Changes to a minibinder against an ACT domain-containing protein

The target is an ACT domain-containing protein from Betaproteobacteria.

Target sequence: MDLLVERVDVWAATIEDTPGGLANVLAALREAGADLQSIIARRAPEKPGTGVVFVTPLQGDRQIDAAAQVGFNVTRRLHSVRVMGRDRPGRAAELALKLADAGINLRGFSASVIGNQFVAYVAVDSLDDANRAIEALTKA

Starting binder sequence: SMLWFEFDENMSLDEAIKKATKIMKDYGAEKTEIIEMKRYLLVLYKDPETGEEYAALINGQGRINAIFSVSPGWRPPQ

Modelled complex:
């Protein structure tokens, strides 16, 4: 398995599922100097009329304070790993099943393909679980 | 693409299946099969309009670990 795996923190907020809801949040983060590497937004079927946005990274007190003001839970970051490598059929399933076989509970899982590049973000329960995930995913 | 879901509670297996199915219904997909694996449960879904297929991975404590896209006709490794 030829993957680059990095420890990252991911931050989450509930947003309104309306025109401009996401844009307002991202504008506030940009104003505070955030240079986001990943933005993942989805609807929240369990709370009709709302969505959830996940962002990384946030660096420094100014960005963290701005995030708190627009609804991010800044006291509880999502301990995560970013997984990158060449895409191939079934790679997302391969990662999810490998982590499940290792007994690692996931809090979130997102994967995309850009060209030939596979990129996934995997959120876990603790820093220790993130370290276990890195070890599981970097073993050939 | 993959669906990002944040789940941090254990449920009964029946409750986890119902929650995953409700989530997938909101995306237009219907449950097609439940597969029991040694350490987890996979629930398969298909959107009848687009043919897109998905799987929900549920661990033995009823926690949904992931919901992800799969290729049409995909089966978990044995």
């Amino acid at each position: 398995m030829d993957l680059l795996v990095e420890r990252v923190d991911v931050w989450a907020a509930t947003i309104e599922d309306t025109p401009g809801g996401l844009a307002n949040v991202l504008a506030a983060l940009r104003e505070a100097g955030a240079d986001l590497q990943s933005i993942i937004a989805r609807r929240a079927p369990e709370k009709p009329g709302t969505g959830v946005v996940f962002v990384t990274p946030l660096q420094g007190d100014r960005q963290i304070d701005a995030a708190a003001q627009v609804g991010f839970n800044v006291t509880r970051r999502l301990h995560s790993v970013r997984v990158m490598g060449r895409d191939r059929p079934g790679r997302a399933a391969e990662l999810a099943l490998k982590l499940a076989d290792a007994g690692i509970n996931l809090r979130g899982f997102s994967a995309s393909v850009i060209g030939n590049q596979f990129v996934a973000y995997v959120a876990v329960d603790s820093l220790d679980d993130a370290n276990r995930a890195i070890e599981a995913l970097t073993k050939a | 693409s993959m669906l990002w879901f944040e789940f941090d509670e254990n449920m009964s297996l029946d409750e986890a299946i119902k929650k995953a199915t409700k989530i997938m219904k909101d995306y237009g997909a219907e449950k097609t099969e439940i597969i029991e694996m040694k350490r987890y449960l996979l629930v398969l879904y298909k959107d009848p309009e687009t043919g897109e297929e998905y799987a929900a991975l549920i661990n033995g404590q009823g926690r949904i670990n992931a919901i992800f896209s799969v290729s049409p006709g995909w089966r978990p490794p044995q």

Nothing here is measured experimentally; both the structures and the effects on binding are computed predictions.

We begin with a mutant carrying Glu6→Leu, Asn65→Tyr and Phe68→Leu. Predicted affinity decreases sharply, so the starting design remains the parent. In that parent, Glu6 forms a salt bridge with target Arg107, Asn65 hydrogen-bonds to the backbone of target Leu106, and Phe68 rests against target Ala93, Ala96 and Phe109. The mutant cannot be placed reliably on the target. Lost charge pairing, a bulky tyrosine and a missing aromatic ring could each contribute.

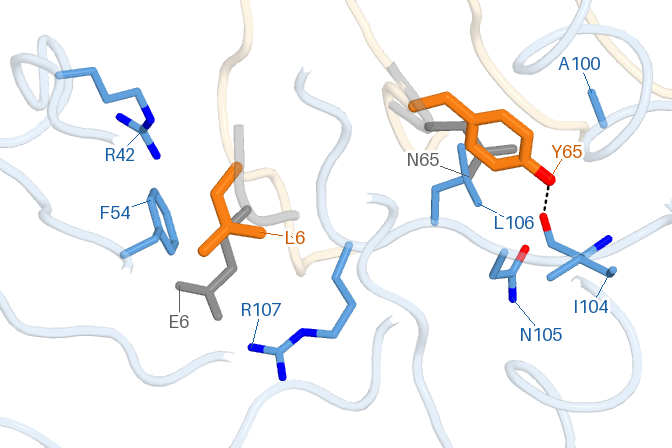
Asn65→Tyr and Glu6→Leu, with old side chains in gray, new ones in orange, and target residues including Phe54, Asn105, Leu106 and Arg107 in blue. The close-ups each come from a single predicted structure, whose polar contacts are dashed; the text goes by what most predictions agree on, which may be fewer bonds.

Next come Leu3→Glu and Asp26→Glu. Predicted binding is essentially unchanged, and we keep the parent. Binder position 3 only grazes the target with either side chain, while Glu26 keeps the aspartate's charge and its contact with target Pro45. Binder Met2 loses its packing against target Ala92, Ser110 and Ala111, apparently at little cost.

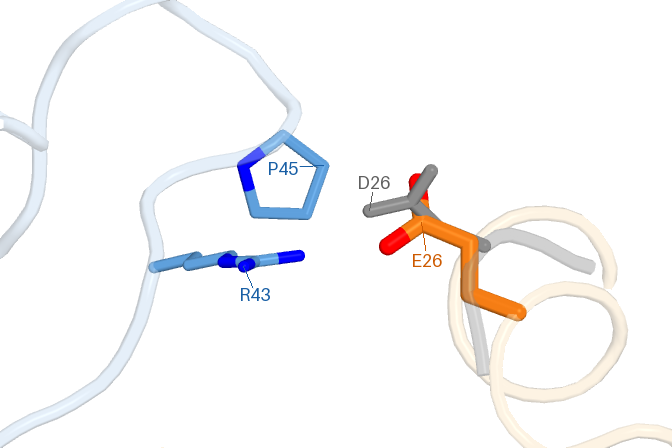
Asp26→Glu beside target Arg43 and Pro45.

Now take Met2→Asp, Arg63→Glu and Ala66→Ile. Together they are predicted to impair binding. Binder Met2 had a backbone hydrogen bond to target Ala111, and binder Arg63 a salt bridge to target Asp125; neither acidic replacement holds a steady contact. The larger Ile66 reaches target Ala96 as well as Phe109, but the binder shifts, and its Trp4 loses contacts with target Ile40, Arg42 and Phe54. Reversing the charge facing Asp125 is one plausible cause.

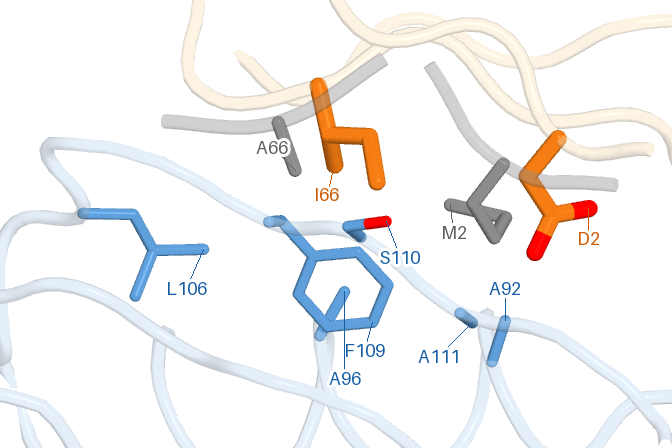
Met2→Asp and Ala66→Ile with target Ala92, Ala96, Phe109 and Ala111.

With Asp26→Gln and Arg63→Phe, the predicted effect is strongly negative. No dependable model of the complex emerges, so we must reason from the parent. Glutamine removes a charge beside target Pro45, which has no charge to pair with. Phenylalanine cannot replace the salt bridge to target Asp125, making it the likelier culprit, although the changes are not separated.

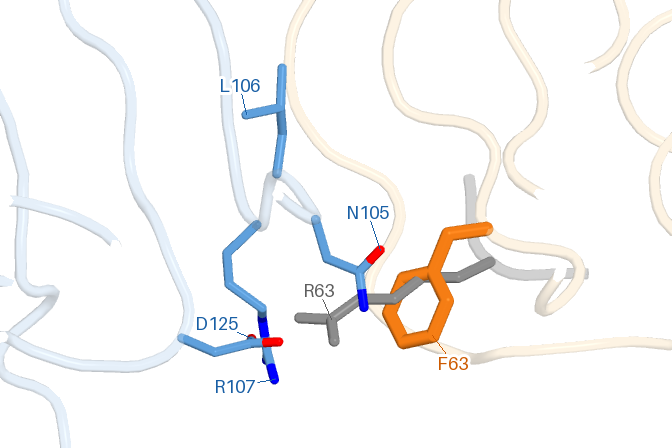
Arg63→Phe with target Asn105, Leu106, Arg107 and Asp125.

The next mutant combines Leu3→Tyr, Asp26→Glu and Arg63→Tyr, and predicted affinity decreases. The binder's Tyr3 and Glu26 only brush the target. Its Tyr63 still lies against target Asn105 but lacks the salt bridge to target Asp125, and the bridge between binder Asp8 and target Arg76 also disappears. This suggests that packing at position 63 does not substitute for charge pairing.

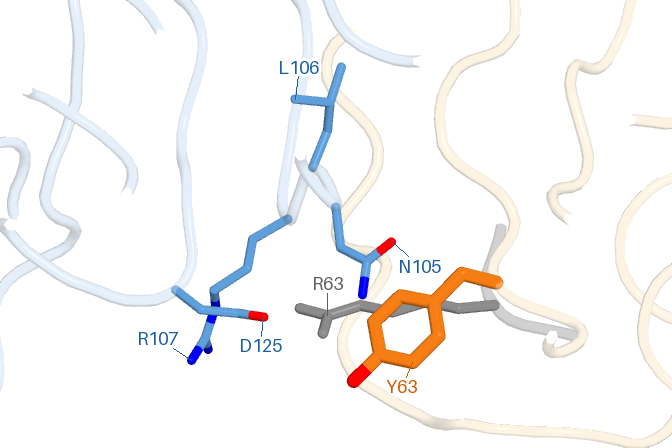
Arg63→Tyr near target Asn105, Arg107 and Asp125.

Consider Trp4→Leu with Asn65→Ile. This pair is predicted to impair binding severely, and the starting design is still the parent. Its Trp4 spreads across a largely hydrophobic target patch that includes Ile40, Phe54, Phe109 and Tyr121. Leucine offers much less surface, and an isoleucine side chain cannot make Asn65's hydrogen bond to the backbone of target Leu106. Either loss could matter, but the mutant's placement is too uncertain to tell.

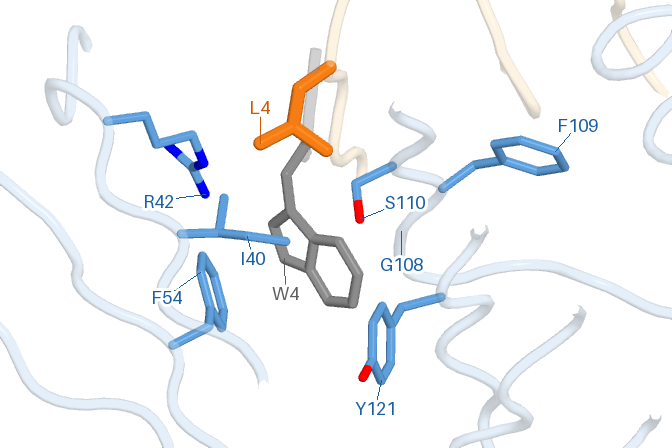
Trp4→Leu among target Ile40, Arg42, Phe54, Phe109 and Tyr121.

Now take Asp26→Glu, Met37→Arg and Gly60→Leu. Predicted affinity increases greatly, and this mutant becomes the parent. None of the new side chains touches the target steadily, and position 26 gives up its contact with target Pro45, so direct contacts do not explain the gain. Elsewhere, binder Arg39 gains a hydrogen bond to the backbone of target Ala102. Binder Asn59 now packs against target Asn105 and binder Gln61 hydrogen-bonds to it, while the binder's Met2, Trp4 and Leu57 lose some packing. Leu60 may settle the loop between those neighbors at 59 and 61, but no single change can be credited.

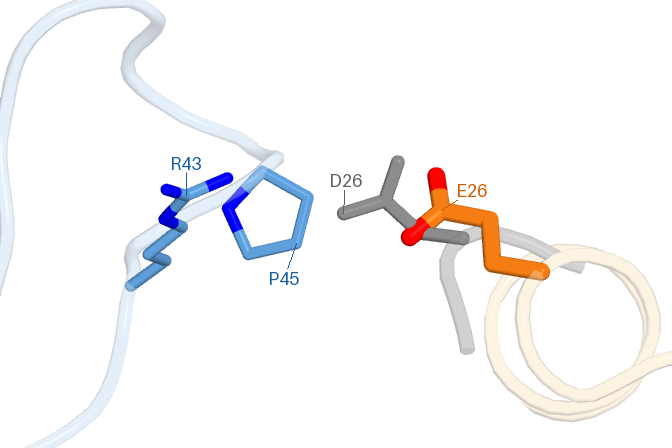
Asp26→Glu shown with target Arg43 and Pro45.

On this parent we try Glu26→Val, Tyr40→Trp and Leu57→Phe. The predicted effect is large and negative. Glu26 had no stable contact, whereas the binder's Tyr40 and Leu57 together covered Ala96, Leu97 and Ala100 on a target helix. Both replacements there are bulkier and might crowd the helix, though we have no trustworthy bound structure to confirm it.

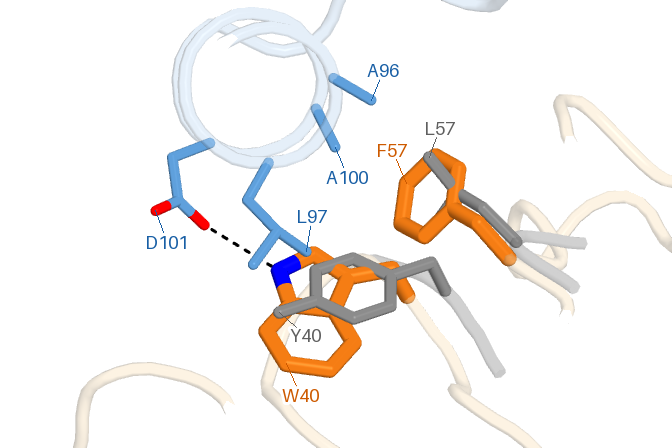
Tyr40→Trp and Leu57→Phe with target Ala96, Leu97, Ala100 and Asp101.

When Met2→Val is paired with Arg63→Gln, predicted affinity decreases steeply. The parent's Met2 leans on target Phe109, and its Arg63 both hydrogen-bonds to the backbone of target Leu106 and pairs with target Asp125. Glutamine can donate hydrogen bonds but is shorter and neutral, so polarity alone may be insufficient. That remains an inference, since the mutant has no well-defined position on the target.

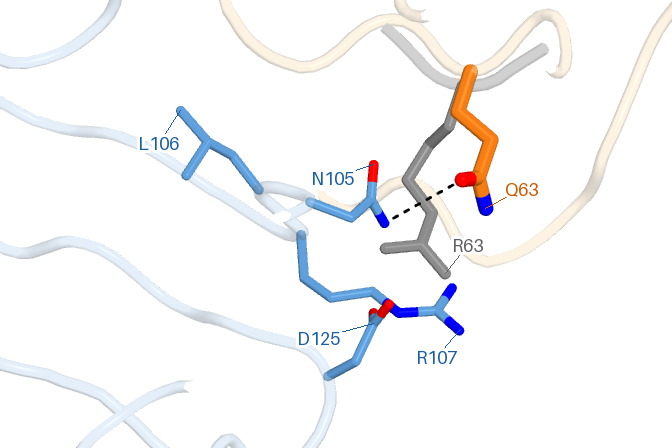
Arg63→Gln beside target Asn105, Leu106, Arg107 and Asp125.

At the same positions, Met2→Phe and Arg63→Val are predicted to impair binding greatly. Phe2 only skims the target strand around Phe109, and the short, nonpolar Val63 loses the arginine's salt bridge and hydrogen bond. The binder's Asn59 and Asn65 also lose interactions with target Asn105. Binder Trp4 and Phe5 gain contacts around target Ile40 and Arg42, which apparently do not compensate.

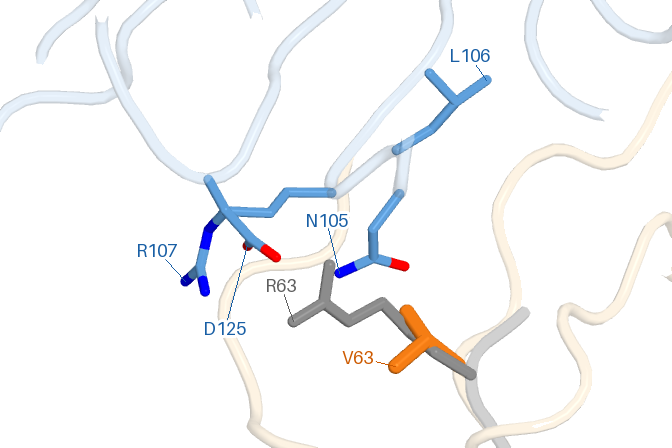
Arg63→Val with target Asn105, Leu106 and Asp125.

For Phe5→Leu with Ala66→Thr, the predicted effect is negative. Binder position 5 makes only glancing contact before and after. Binder Ala66 sat against target Phe109, whereas threonine merely grazes target Ala96. Binder Phe68 also loses its packing against Ala96, and binder Gln61 its hydrogen bond to target Asn105. A branched side chain at position 66 may fit this hydrophobic spot poorly, though the change at position 5 could also matter.

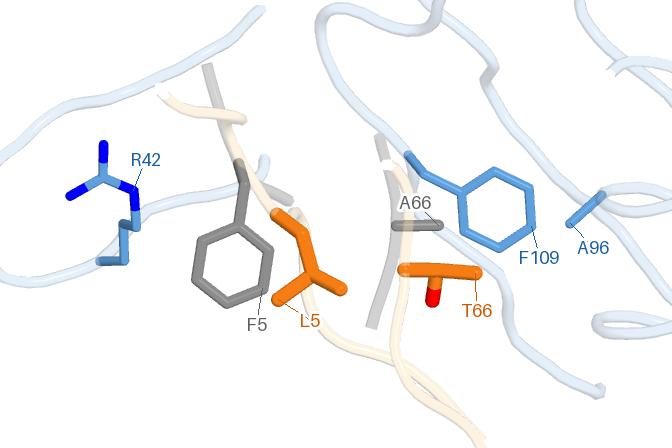
Phe5→Leu and Ala66→Thr with target Arg42, Ala96 and Phe109.

Next come Ile23→Val and Ser71→Pro. They are predicted to improve binding, and both pass into the new parent. Position 23, in a binder helix, has no steady target contact either way. Ser71 had none either, but proline nestles against Pro89 and Gly90 in a target loop. Binder Phe68 regains contact with target Phe109, although the hydrogen bonds gained earlier by binder Arg39 and Gln61 are lost. Proline plausibly adds nonpolar surface and stiffens its own loop, but its effect is not isolated from the valine's.

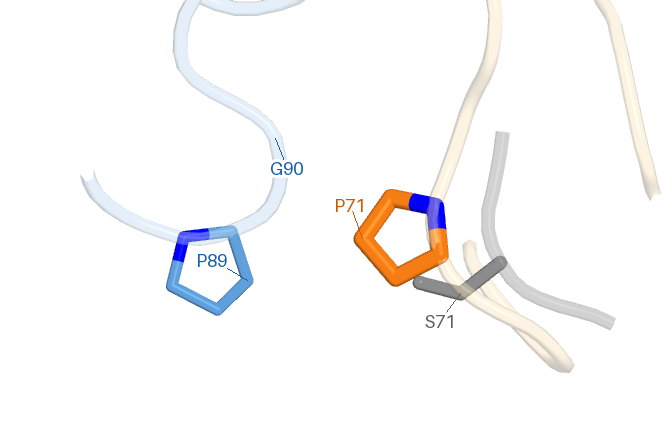
Ser71→Pro beside target Pro89 and Gly90.

We then combine Tyr40→Trp with Leu57→Glu, and predicted affinity decreases. Trp40 keeps the tyrosine's contacts with target Leu97 and Ala100 and adds a hydrogen bond to target Asp101, so the larger ring can be accommodated here. Glu57 retains target Ala100 but loses Ala96, and binder Asn59 stops packing against target Asn105. A charge on this nonpolar helix face probably carries a cost, although the tryptophan is not cleared.

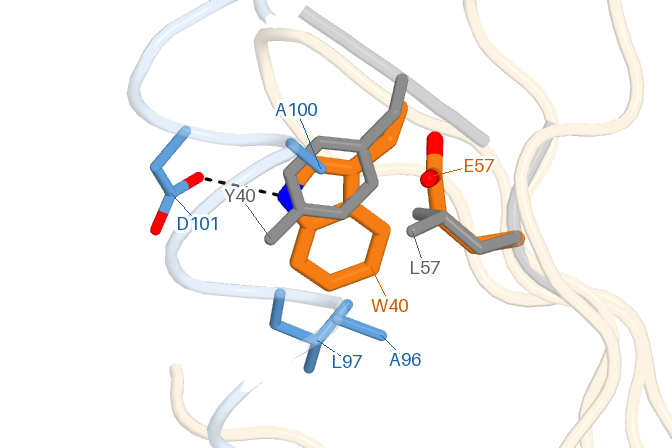
Tyr40→Trp and Leu57→Glu with target Ala96, Leu97, Ala100 and Asp101.

The mutant with Met2→Trp and Leu57→Val has a strongly negative predicted effect. Met2 only brushes the target in this parent, and tryptophan finds no lasting contact. Where Leu57 packed against target Ala96 and Ala100, the shorter valine hardly reaches the helix. Binder Asn65 loses its hydrogen bond to target Asn105, and binder Phe68 its contact with target Phe109, suggesting a wider loosening of the interface.

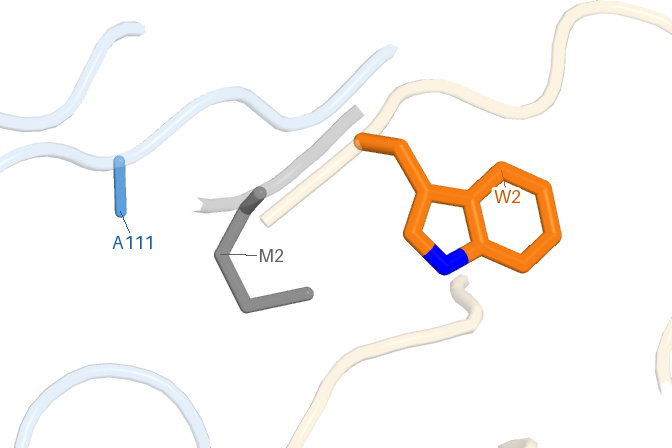
Met2→Trp near target Ala111.

Consider Leu3→Glu, Arg63→Phe and Phe68→Asp. Predicted affinity decreases markedly, and no credible bound arrangement is found. Leu3 is peripheral, and glutamate there was tolerated earlier, so suspicion falls on the other changes. Phe63 cannot form the salt bridge to target Asp125, while Asp68 puts a small, charged group where an aromatic ring covered target Ala93, Ala96 and Phe109.

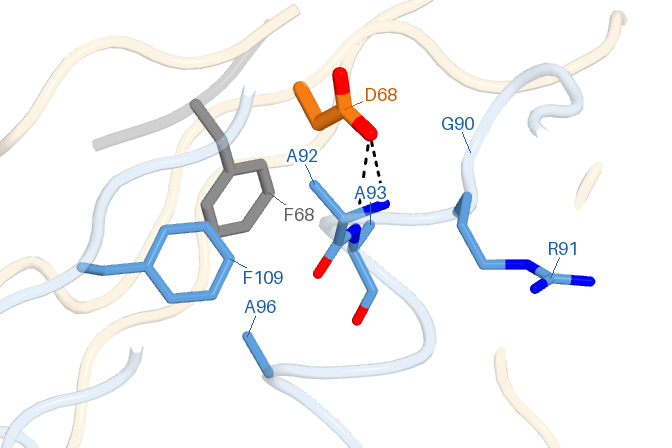
Phe68→Asp among target Ala92, Ala93, Ala96 and Phe109.

Together, Phe5→Tyr and Ile64→Phe are predicted to impair binding severely. Tyr5 loses the light contacts that phenylalanine made. Phe64 presses against target Leu106 and Phe109, where isoleucine only grazed Leu106. However, the binder moves, and its Asn65 loses the hydrogen bonds to target Asn105 and the Leu106 backbone. The added hydrophobic contact seems to come at the expense of well-aligned polar ones.

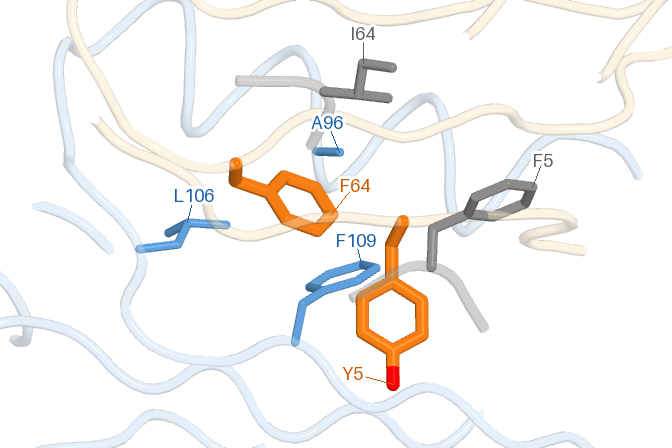
Phe5→Tyr and Ile64→Phe with target Ala96, Leu106 and Phe109, the parent binder overlaid on the mutant's position.

With Ile35→Val and Gln61→Glu, the predicted effect is about neutral, and the parent stays. Binder position 35 makes no steady contact, and position 61 only brushes target Asn105 as either the amide or the acid. Such modest changes away from the main contacts presumably disturb little.

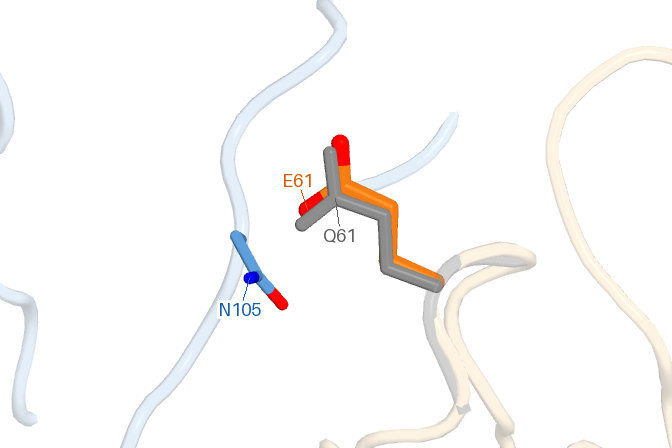
Gln61→Glu beside target Asn105.

The best design overall carries Ile23→Val, Asp26→Glu, Met37→Arg, Gly60→Leu and Ser71→Pro. It is predicted to bind far better than the starting design, and its interface is modelled with confidence.

Final binder sequence: SMLWFEFDENMSLDEAIKKATKVMKEYGAEKTEIIERKRYLLVLYKDPETGEEYAALINLQGRINAIFSVPPGWRPPQ

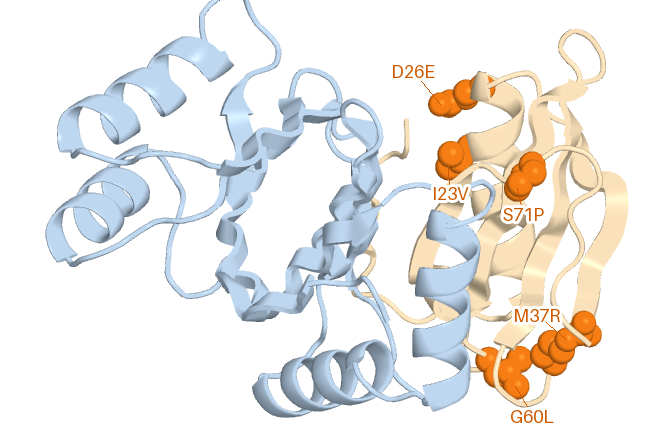
The whole final complex, with the target in pale blue, the binder in pale orange, and side chains that differ from the start as orange spheres.

So what does this target want from a binder? Along its helix and the neighboring Phe109, the predictions favor closely fitted, largely nonpolar side chains. Binder Tyr40, Leu57, Phe68 and Trp74 cover target Ala93, Ala96, Leu97 and Ala100, while the small binder Ala66 joins Phe68 against target Phe109. Binder Pro71 extends this surface to target Pro89 and Gly90.

Beside that patch, the predictions favor well-placed polar groups. Binder Phe7 pairs its backbone with that of target Arg107, binder Asn59 lies against target Asn105, and binder Asn65 hydrogen-bonds to Asn105 and the backbone of target Leu106. Binder position 63 appears to need a long, positive side chain that reaches target Asp125, despite the nearby target Arg107. Every mutant that replaces this binder arginine has lower predicted affinity.

The predictions disfavor acidic residues at binder positions 57 and 68, resizing Leu57, adding bulk at 64 or 66, and giving up the hydrogen bonds of Asn65. They also favor one set of changes that makes no steady target contact, so positions outside the interface deserve attention. Because every mutant carries several changes, each of these preferences is an inference from combinations.